# Side-chain swaps in a nanobody against ribosomal protein eS24

The target was small ribosomal subunit protein eS24 from Methanomicrobia: MDIKVLEEKKNPLLQRREVKFSVSHNLGTPSREEIKAKIAAYLNSKPELVIVDHMRSDFGRRETKGYAKIYETEEHMKKTETEHIVQRNAKKEPKKEGEEEKK

The starting binder was this 120-residue nanobody: QVQLQESGGGLVQPGGSLRLSCAASGSISSIRSEGWYRQDPGKGRELVALIFKSDDTYYAGSVKGRFTISRDNAKNTVYLEMSSLKPEDTAVYYCNALVVPSKYEAEDFWGQGTQVTVSS

Predicted complex (target, then binder):
């Protein structure tokens, strides 16, 4: 797996960092866990503070692109993400959820 | 800019132990994390273990309690001590380092891979 961070922005309104990433995968789609770990290392954070929000795979190009949010503390992450992510984290997150797919 | 050299792979019986080593050289002061990945023939790649600059560690659930990652800063070497090895641990193991020399620059570096085979 080769991950590239395409863009990183700080979002002061939501007190988080927002990262657009791409992953080139040789033999399979990377797991959300692997992506969390790699992004955490990149940003000198912890996997527990990283939410992988949306991923879209293109097996024709062996590439996955996605969006991650990195919080400063677990407390702020749970406060911010409970409104959206807790209800969705038990399920697959396909783009079929209309506006919610955006988050 | 960072070179990773792996060693310690080989053939081992089930229940056995093996120690993998990954020596880092070059511009190593900006390494943010180091770790091990593995890839089975015909299957996807799996993260095995990471050690962060803070000395925090992370283990995949399949190896937790059996594998230990550690770092020797004097030798710039990261180790993966594998015990209670099972046939499903058979894979090519790759050392990885994430180097972040500045806030907006990050590069992954990889070793050549070392084969671990667990079979009687």
């Amino acid at each position: 797996m080769d991950i590239k961070v395409l863009e990183e922005k700080k979002n002061p309104l939501l007190q988080r960092r927002e990262v657009k990433f791409s992953v080139s995968h040789n033999l399979g789609t990377p797991s959300r866990e692997e992506i969390k770990a790699k992004i955490a290392a990149y940003l000198n954070s912890k996997p527990e503070l990283v939410i992988v929000d949306h991923m879209r795979s293109d097996f024709g190009r062996r590439e996955t692109k996605g969006y991650a949010k990195i919080y400063e503390t677990e407390e702020h992450m749970k406060k911010t993400e409970t409104e959206h992510i807790v209800q969705r984290n038990a399920k697959k997150e396909p783009k079929k959820e209309g506006e919610e797919e955006k988050k | 800019q960072v070179q990773l050299q792996e060693s310690g792979g080989g053939l081992v019986q089930p229940g056995g132990s093996l120690r993998l080593s990954c020596a880092a050289s070059g511009s190593i002061s900006s390494i943010r994390s180091e770790g091990w990945y593995r890839q089975d023939p015909g299957k996807g790649r799996e993260l095995v273990a990471l050690i962060f600059k803070s000395d925090d560690t992370y283990y995949a659930g399949s190896v937790k309690g059996r594998f230990t990652i550690s770092r020797d800063n004097a030798k710039n070497t990261v180790y993966l001590e594998m015990s209670s090895l099972k046939p499903e641990d058979t894979a090519v193991y790759y050392c990885n380092a994430l180097v972040v020399p500045s806030k907006y620059e990050a590069e992954d570096f990889w070793g050549q891979g070392t084969q671990v085979t667990v079979s009687s």

The site on the target centred on a helical stretch that included E33, E34, A37, K38, A41 and Y42. Beside it lay the N-terminal M1 and the strand from D2 to V5, with L27, N44, K46, P47 and K91 around the margins. Residues are numbered sequentially along each chain, so the nanobody's numbers follow no antibody scheme.

Every structure and every shift in binding described here was computed, and none was checked by experiment. Each mutant was made from the best design so far, the incumbent, and compared with it. The first incumbent was the starting nanobody, which could not be placed on the target with confidence.

## Y104H

Swapping Y104 in the binder's CDR3 for histidine left the modelled interaction about as strong as before. The ring became smaller and more polar, but neither version settled into a reliable pose, so there were no contacts to compare. The starting sequence remained the incumbent.

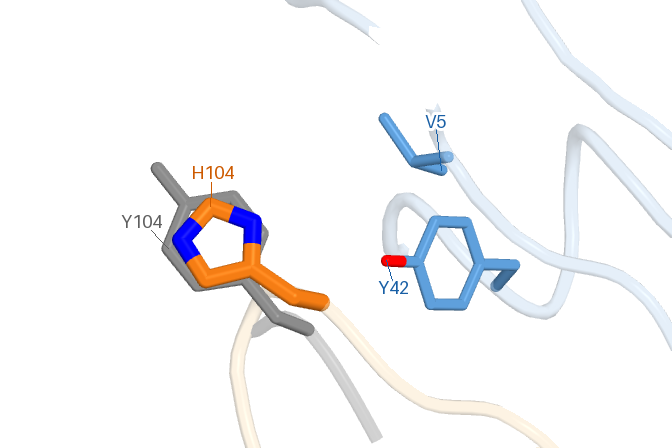
Y104H near target V5 and Y42, with the old binder laid onto the new pose; in the close-ups the old side chain is gray, the new one orange and the target's residues blue. These views use one predicted model apiece and draw its polar contacts as dashes; a bond that most other predictions lack is treated as absent in the text.

## Y58K and D108R

Together, Y58K in CDR2 and D108R in CDR3 were predicted to destabilize the complex. The pair removed an aromatic ring and an acid and put a positive charge in place of each. With the pose uncertain before and after, and both swaps made at once, the loss could not be traced to a contact or to either position. Both were dropped.

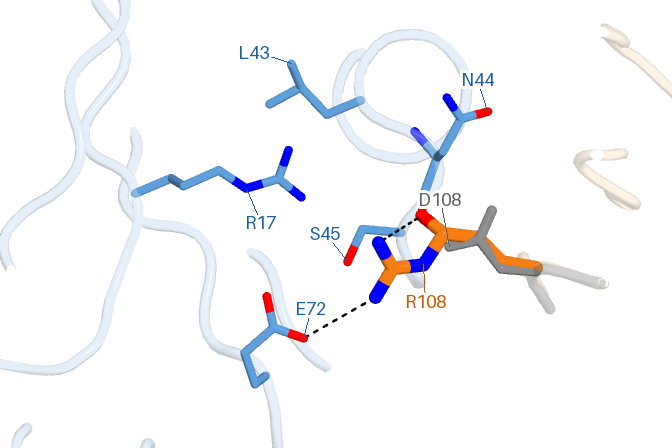
D108R, with the old binder laid onto the new pose and target R17, L43, N44, S45 and E72 drawn.

## R32Y and E105V

The modelled interaction got weaker when R32Y in CDR1 was combined with E105V in CDR3. Each swap traded a charged side chain for a more hydrophobic one. The mutant had no dependable pose either, which left the cause open, and it was set aside.

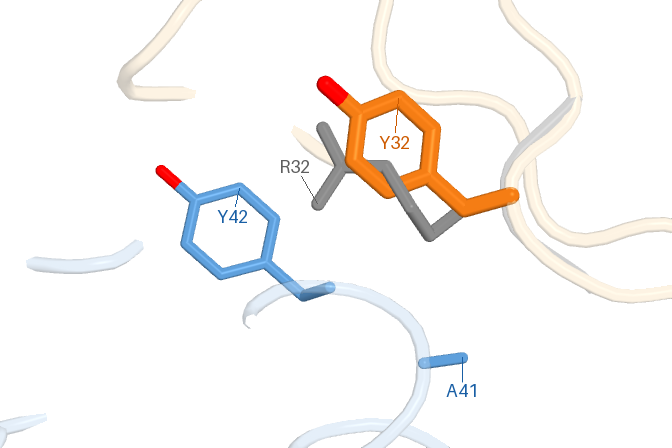
R32Y near target A41 and Y42, with the old binder laid onto the new pose.

## E34M

Replacing the binder's own E34, in CDR1, with methionine made no appreciable difference to predicted stability. The placement stayed uncertain with either the acid or the flexible nonpolar chain, and the glutamate was retained.

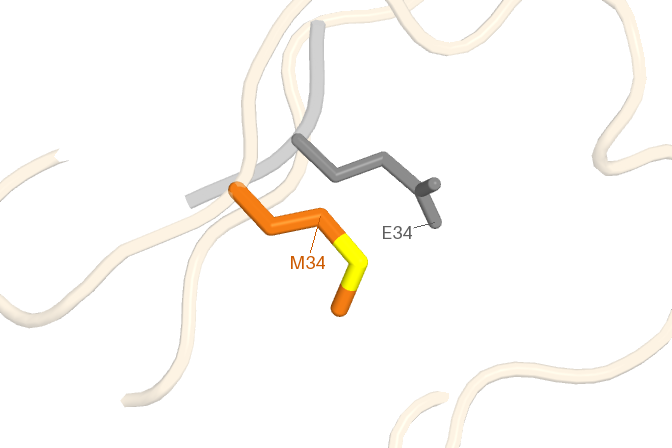
E34M in the binder, with no target residue close enough to be drawn.

## K103R and Y104H

The neighbouring CDR3 swaps K103R and Y104H were predicted to be roughly neutral as a pair. Arginine preserved the positive charge at 103, and histidine preserved a ring at 104. These fairly conservative changes brought no well-defined pose, and the starting sequence stayed in place.

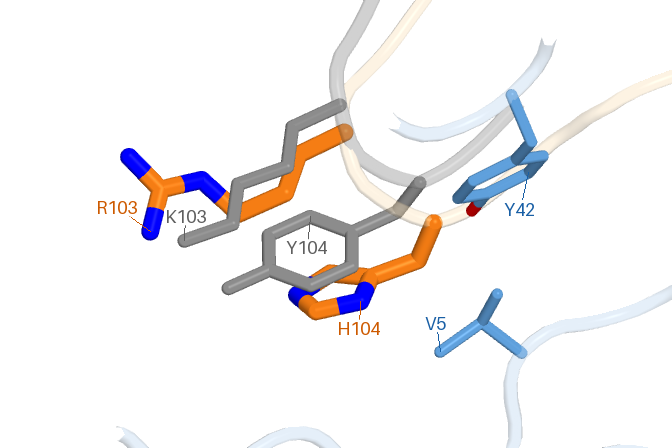
K103R and Y104H near target V5 and Y42, with the old binder laid onto the new pose.

## L98F

With L98F in CDR3, the modelled interaction got stronger. Where the leucine version had lacked a reliable placement, this mutant took up a defined one, with F98 lying against target I3, K38, A41 and Y42.

Those residues form a largely nonpolar patch between the strand and the helix, since even K38 offers a long hydrocarbon stem below its charge. A broad, rigid phenyl ring probably spanned that patch better than leucine could, giving the loop an anchor. L98F became the incumbent.

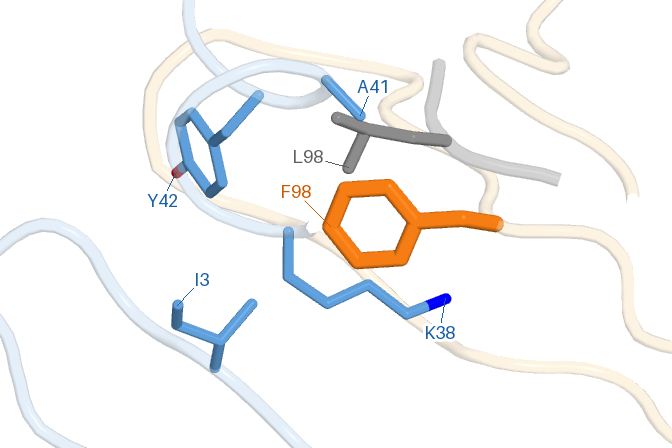
L98F with target I3, K38, A41 and Y42.

## D108S

D108S, further along CDR3, was predicted to destabilize the complex. In the incumbent, D108 formed a salt bridge with target K38, the same lysine that F98 leaned on. Serine is shorter and uncharged and cannot make that ion pair, and the mutant no longer held a trustworthy pose. This suggested that the acid helped fix the loop on the target. D108 stayed.

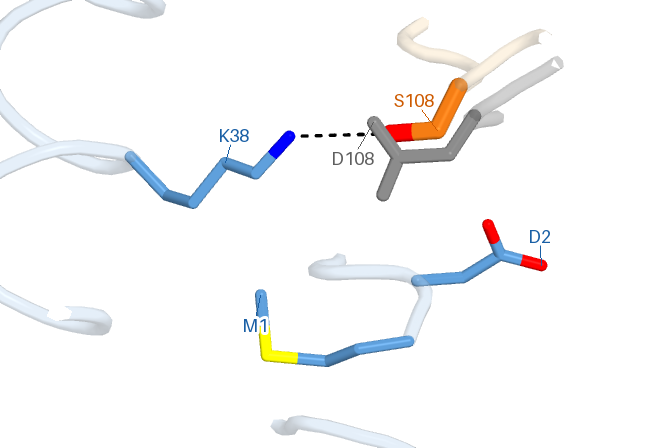
D108S with target M1, D2 and K38.

## E107R

Reversing a CDR3 charge with E107R strengthened the modelled interaction. E107 had only grazed target D2, whereas R107 packed against it. Elsewhere, the binder's framework residue Y37 gained a hydrogen bond to target K38.

The likely reading was that one acid had been a poor neighbour for another, and that a long, positive side chain suited D2 better, although no salt bridge appeared at this stage. Adjacent binder positions thus favored opposite charges, with 107 facing an acid and 108 a lysine. E107R was carried forward alongside L98F.

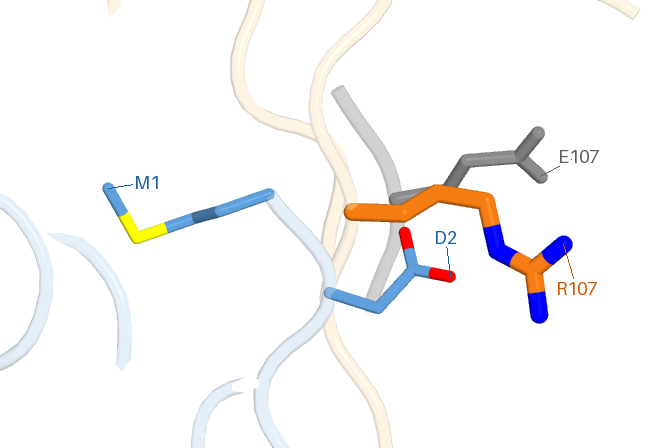
E107R with target M1 and D2.

## Y104H with F98 and R107 present

On this background, Y104H again left predicted stability essentially unchanged. Y104 formed a main-chain hydrogen bond with the backbone of target V5, and H104 made the same bond. Because that contact does not use the side chain, the choice of ring plausibly mattered little. Binder D56 stopped packing against target K46, at no evident cost. The incumbent kept its tyrosine.

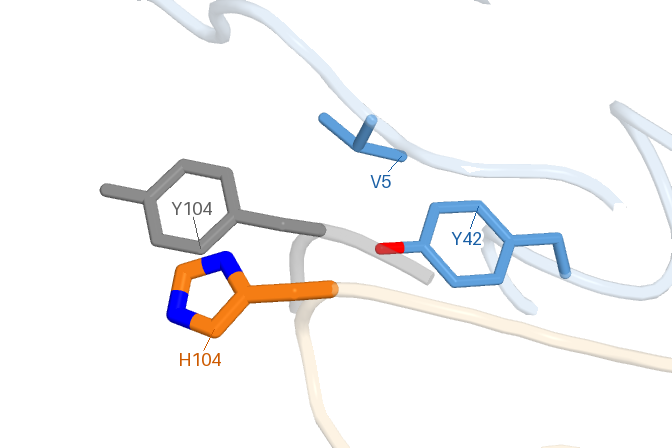
Y104H with target V5 and Y42.

## S33A

The modelled interaction was about the same after S33A in CDR1. The binder's S33 had brushed target K38 and A41, and alanine brushed only A41. The hydroxyl had made no hydrogen bond to the target, so there seemed little to lose by removing it, and alanine added no real packing. The swap was not adopted.

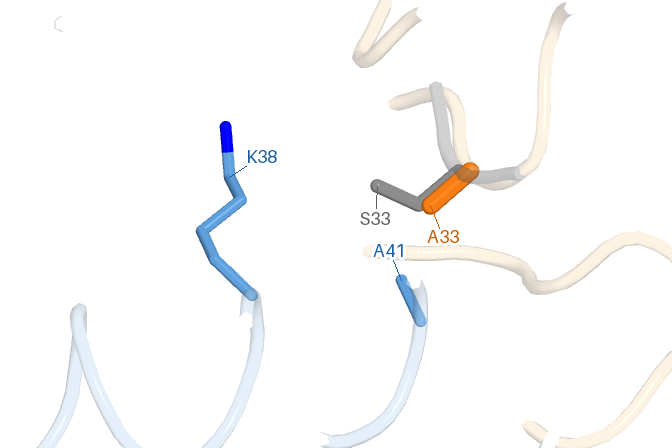
S33A with target K38 and A41.

## K103R

Taken alone, K103R was predicted neither to stabilize nor to destabilize the complex appreciably. Both lysine and arginine hydrogen-bonded to target Y42 through the binder's backbone. As at 104, the main chain appeared to do the work, which also fitted the neutral result when the two swaps were combined. K103 was kept.

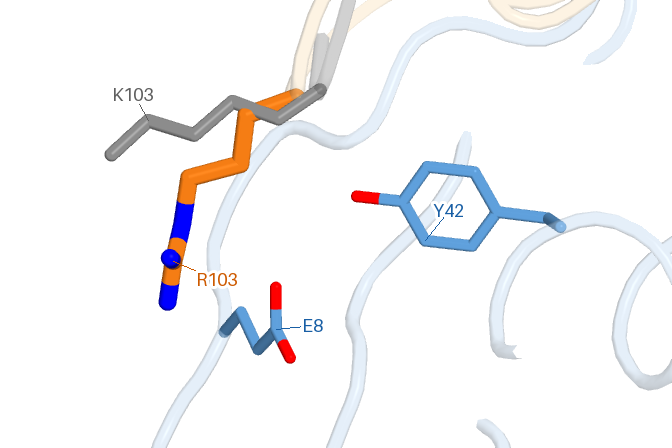
K103R with target E8 and Y42.

## P101I

P101I in CDR3 was predicted to stabilize the complex. Neither proline nor isoleucine made a lasting contact with the target, and the differences all lay elsewhere. Binder L50 began to pack on target K38, and binder E105 came to rest against target D2, despite their like charges. F98 lost its contact with A41.

That mixed set of changes did not clearly explain the gain. Proline restricts the backbone, so replacing it may have let CDR3 settle differently and shifted the seating of the nanobody. P101I joined L98F and E107R in the incumbent.

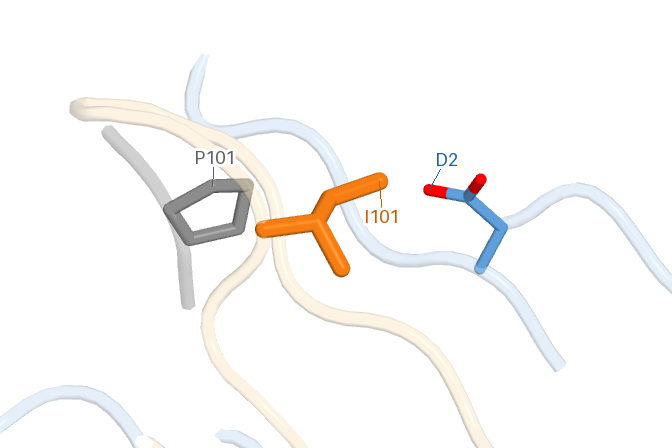
P101I with target D2.

## Y58F

Removing the hydroxyl from CDR2 residue 58 with Y58F had little effect on the modelled interaction. Y58 had hydrogen-bonded to target E33 and packed on both E33 and K91, while F58 kept only the packing on E33. A close approach between binder K64 and target K91, both positive, also disappeared.

That relief may have offset the lost contacts, or the hydrogen bond may have been worth little, as is common where water competes for the same groups. The incumbent retained Y58.

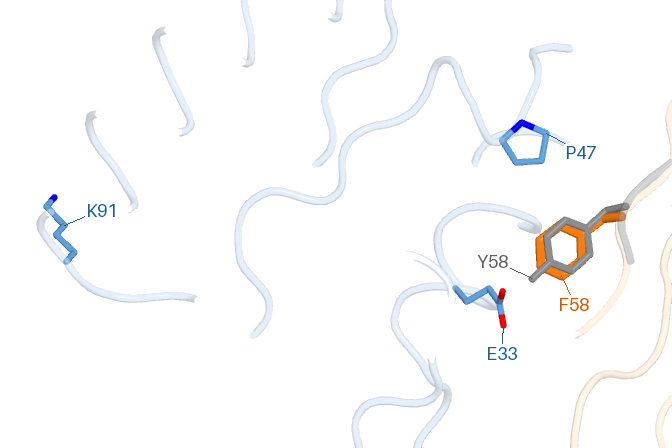
Y58F with target E33, P47 and K91.

## R32Y

On its own, R32Y made the modelled interaction much weaker. R32 had packed on target A41 and donated a hydrogen bond to the backbone of Y42. Tyrosine packed on both A41 and Y42 but did not make that bond. Further off, binder L47 lost its packing on target E34, L50 on K38 and Y58 on K91.

Near the end of a helix, backbone carbonyls lack partners and suit a flexible, positive donor such as arginine. A stiff ring probably could not fill that role, and may have nudged the binder off its other contacts. The result was consistent with the earlier loss for R32Y with E105V, though it did not reveal what E105V had contributed. R32 stayed.

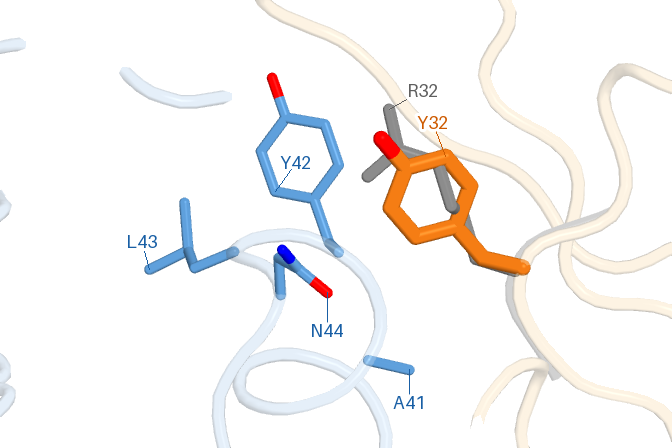
R32Y with target A41, Y42, L43 and N44.

## D108S with R107 and I101 present

In this setting too, D108S was predicted to destabilize the complex. D108 had packed on target M1, hydrogen-bonded to its backbone through both main chain and side chain, and formed the salt bridge with K38, at the price of lying near the acidic E34.

Serine kept a hydrogen bond to the M1 backbone and made a main-chain bond to D2, but gave up the salt bridge and the other M1 contacts. F98 regained A41, while binder L47, L50 and Y58 lost their packing on target E34, K38 and K91, respectively. The pairing with K38 was lost on both backgrounds, which suggested that it was worth more than escaping the repulsion from E34. The aspartate was kept.

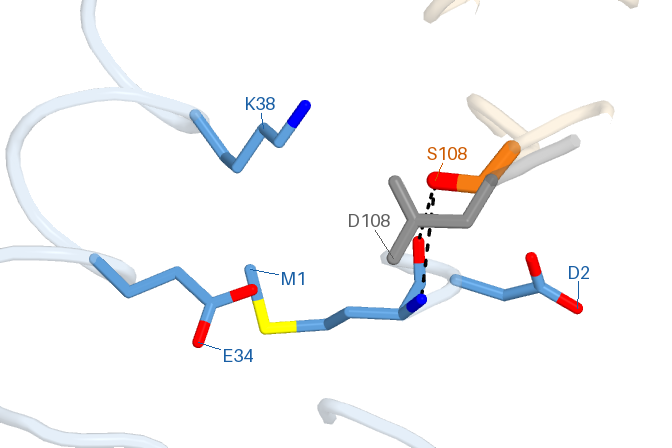
D108S with target M1, D2, E34 and K38.

## F52Y and V100L

The modelled interaction got stronger with F52Y in CDR2 and V100L in CDR3 together. F52 had packed on target A41 and P47. Tyrosine kept both contacts, added A40 and formed a hydrogen bond to the backbone of A37. Position 100 lay against target Y42 as either valine or leucine, and F98 recovered its contact with A41.

Small alanine side chains leave a helix backbone accessible, which may have let the tyrosine lie flat and reach it with its hydroxyl. The longer leucine may also have fitted Y42 more snugly. Neither swap was tested alone, so the gain belonged to the pair, and both were carried forward.

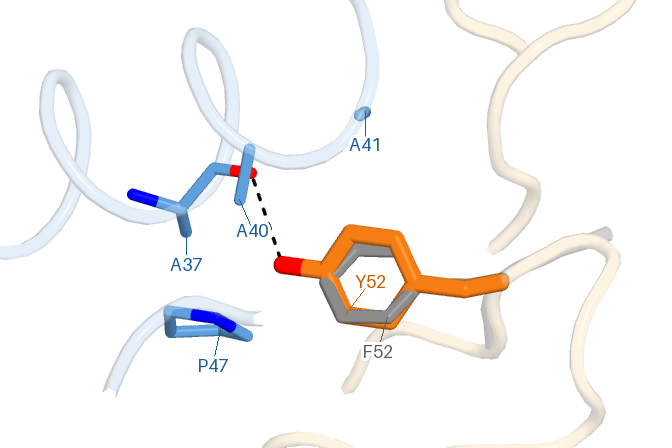
F52Y with target A37, A40, A41 and P47.

## The resulting design

The best design overall carried F52Y, L98F, V100L, P101I and E107R: QVQLQESGGGLVQPGGSLRLSCAASGSISSIRSEGWYRQDPGKGRELVALIYKSDDTYYAGSVKGRFTISRDNAKNTVYLEMSSLKPEDTAVYYCNAFVLISKYEARDFWGQGTQVTVSS

Its predicted interaction was far stronger than that of the starting nanobody, although the modelled interface was only moderately certain. In this model R107 formed a salt bridge with target D2, and R32 hydrogen-bonded to target N44.

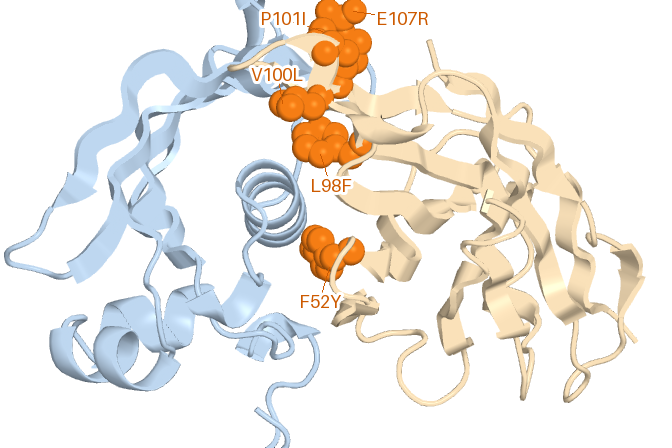
The whole final complex, with the target in pale blue, the binder in pale orange and the side chains that differ from the start as orange spheres.

## What the target wants from a binder

The predictions favored an aromatic anchor at binder position 98, covering target I3, K38 and A41. Tyrosine at 52, over A37, A40, A41 and P47, and leucine at 100, against Y42, were favored as a pair. Target K38 was the hub, packed by binder Y37, L50 and F98, hydrogen-bonded by Y37 and N96, and paired with D108.

Charges were best matched locally, with an acid at 108 for K38, arginine at 107 for D2, and arginine at 32 for the polar groups at the helix end. CDR3 also bonded to the target's N-terminal segment backbone to backbone, through 104, 106 and 108, and isoleucine was preferred to proline at 101, perhaps for the loop's shape. The modest swaps tried at 33, 58, 103 and 104 made little predicted difference.

The models argued against an acid at 107, serine in place of D108 and, most strongly, tyrosine in place of R32, whose extra local packing did not make up for the contacts lost around it.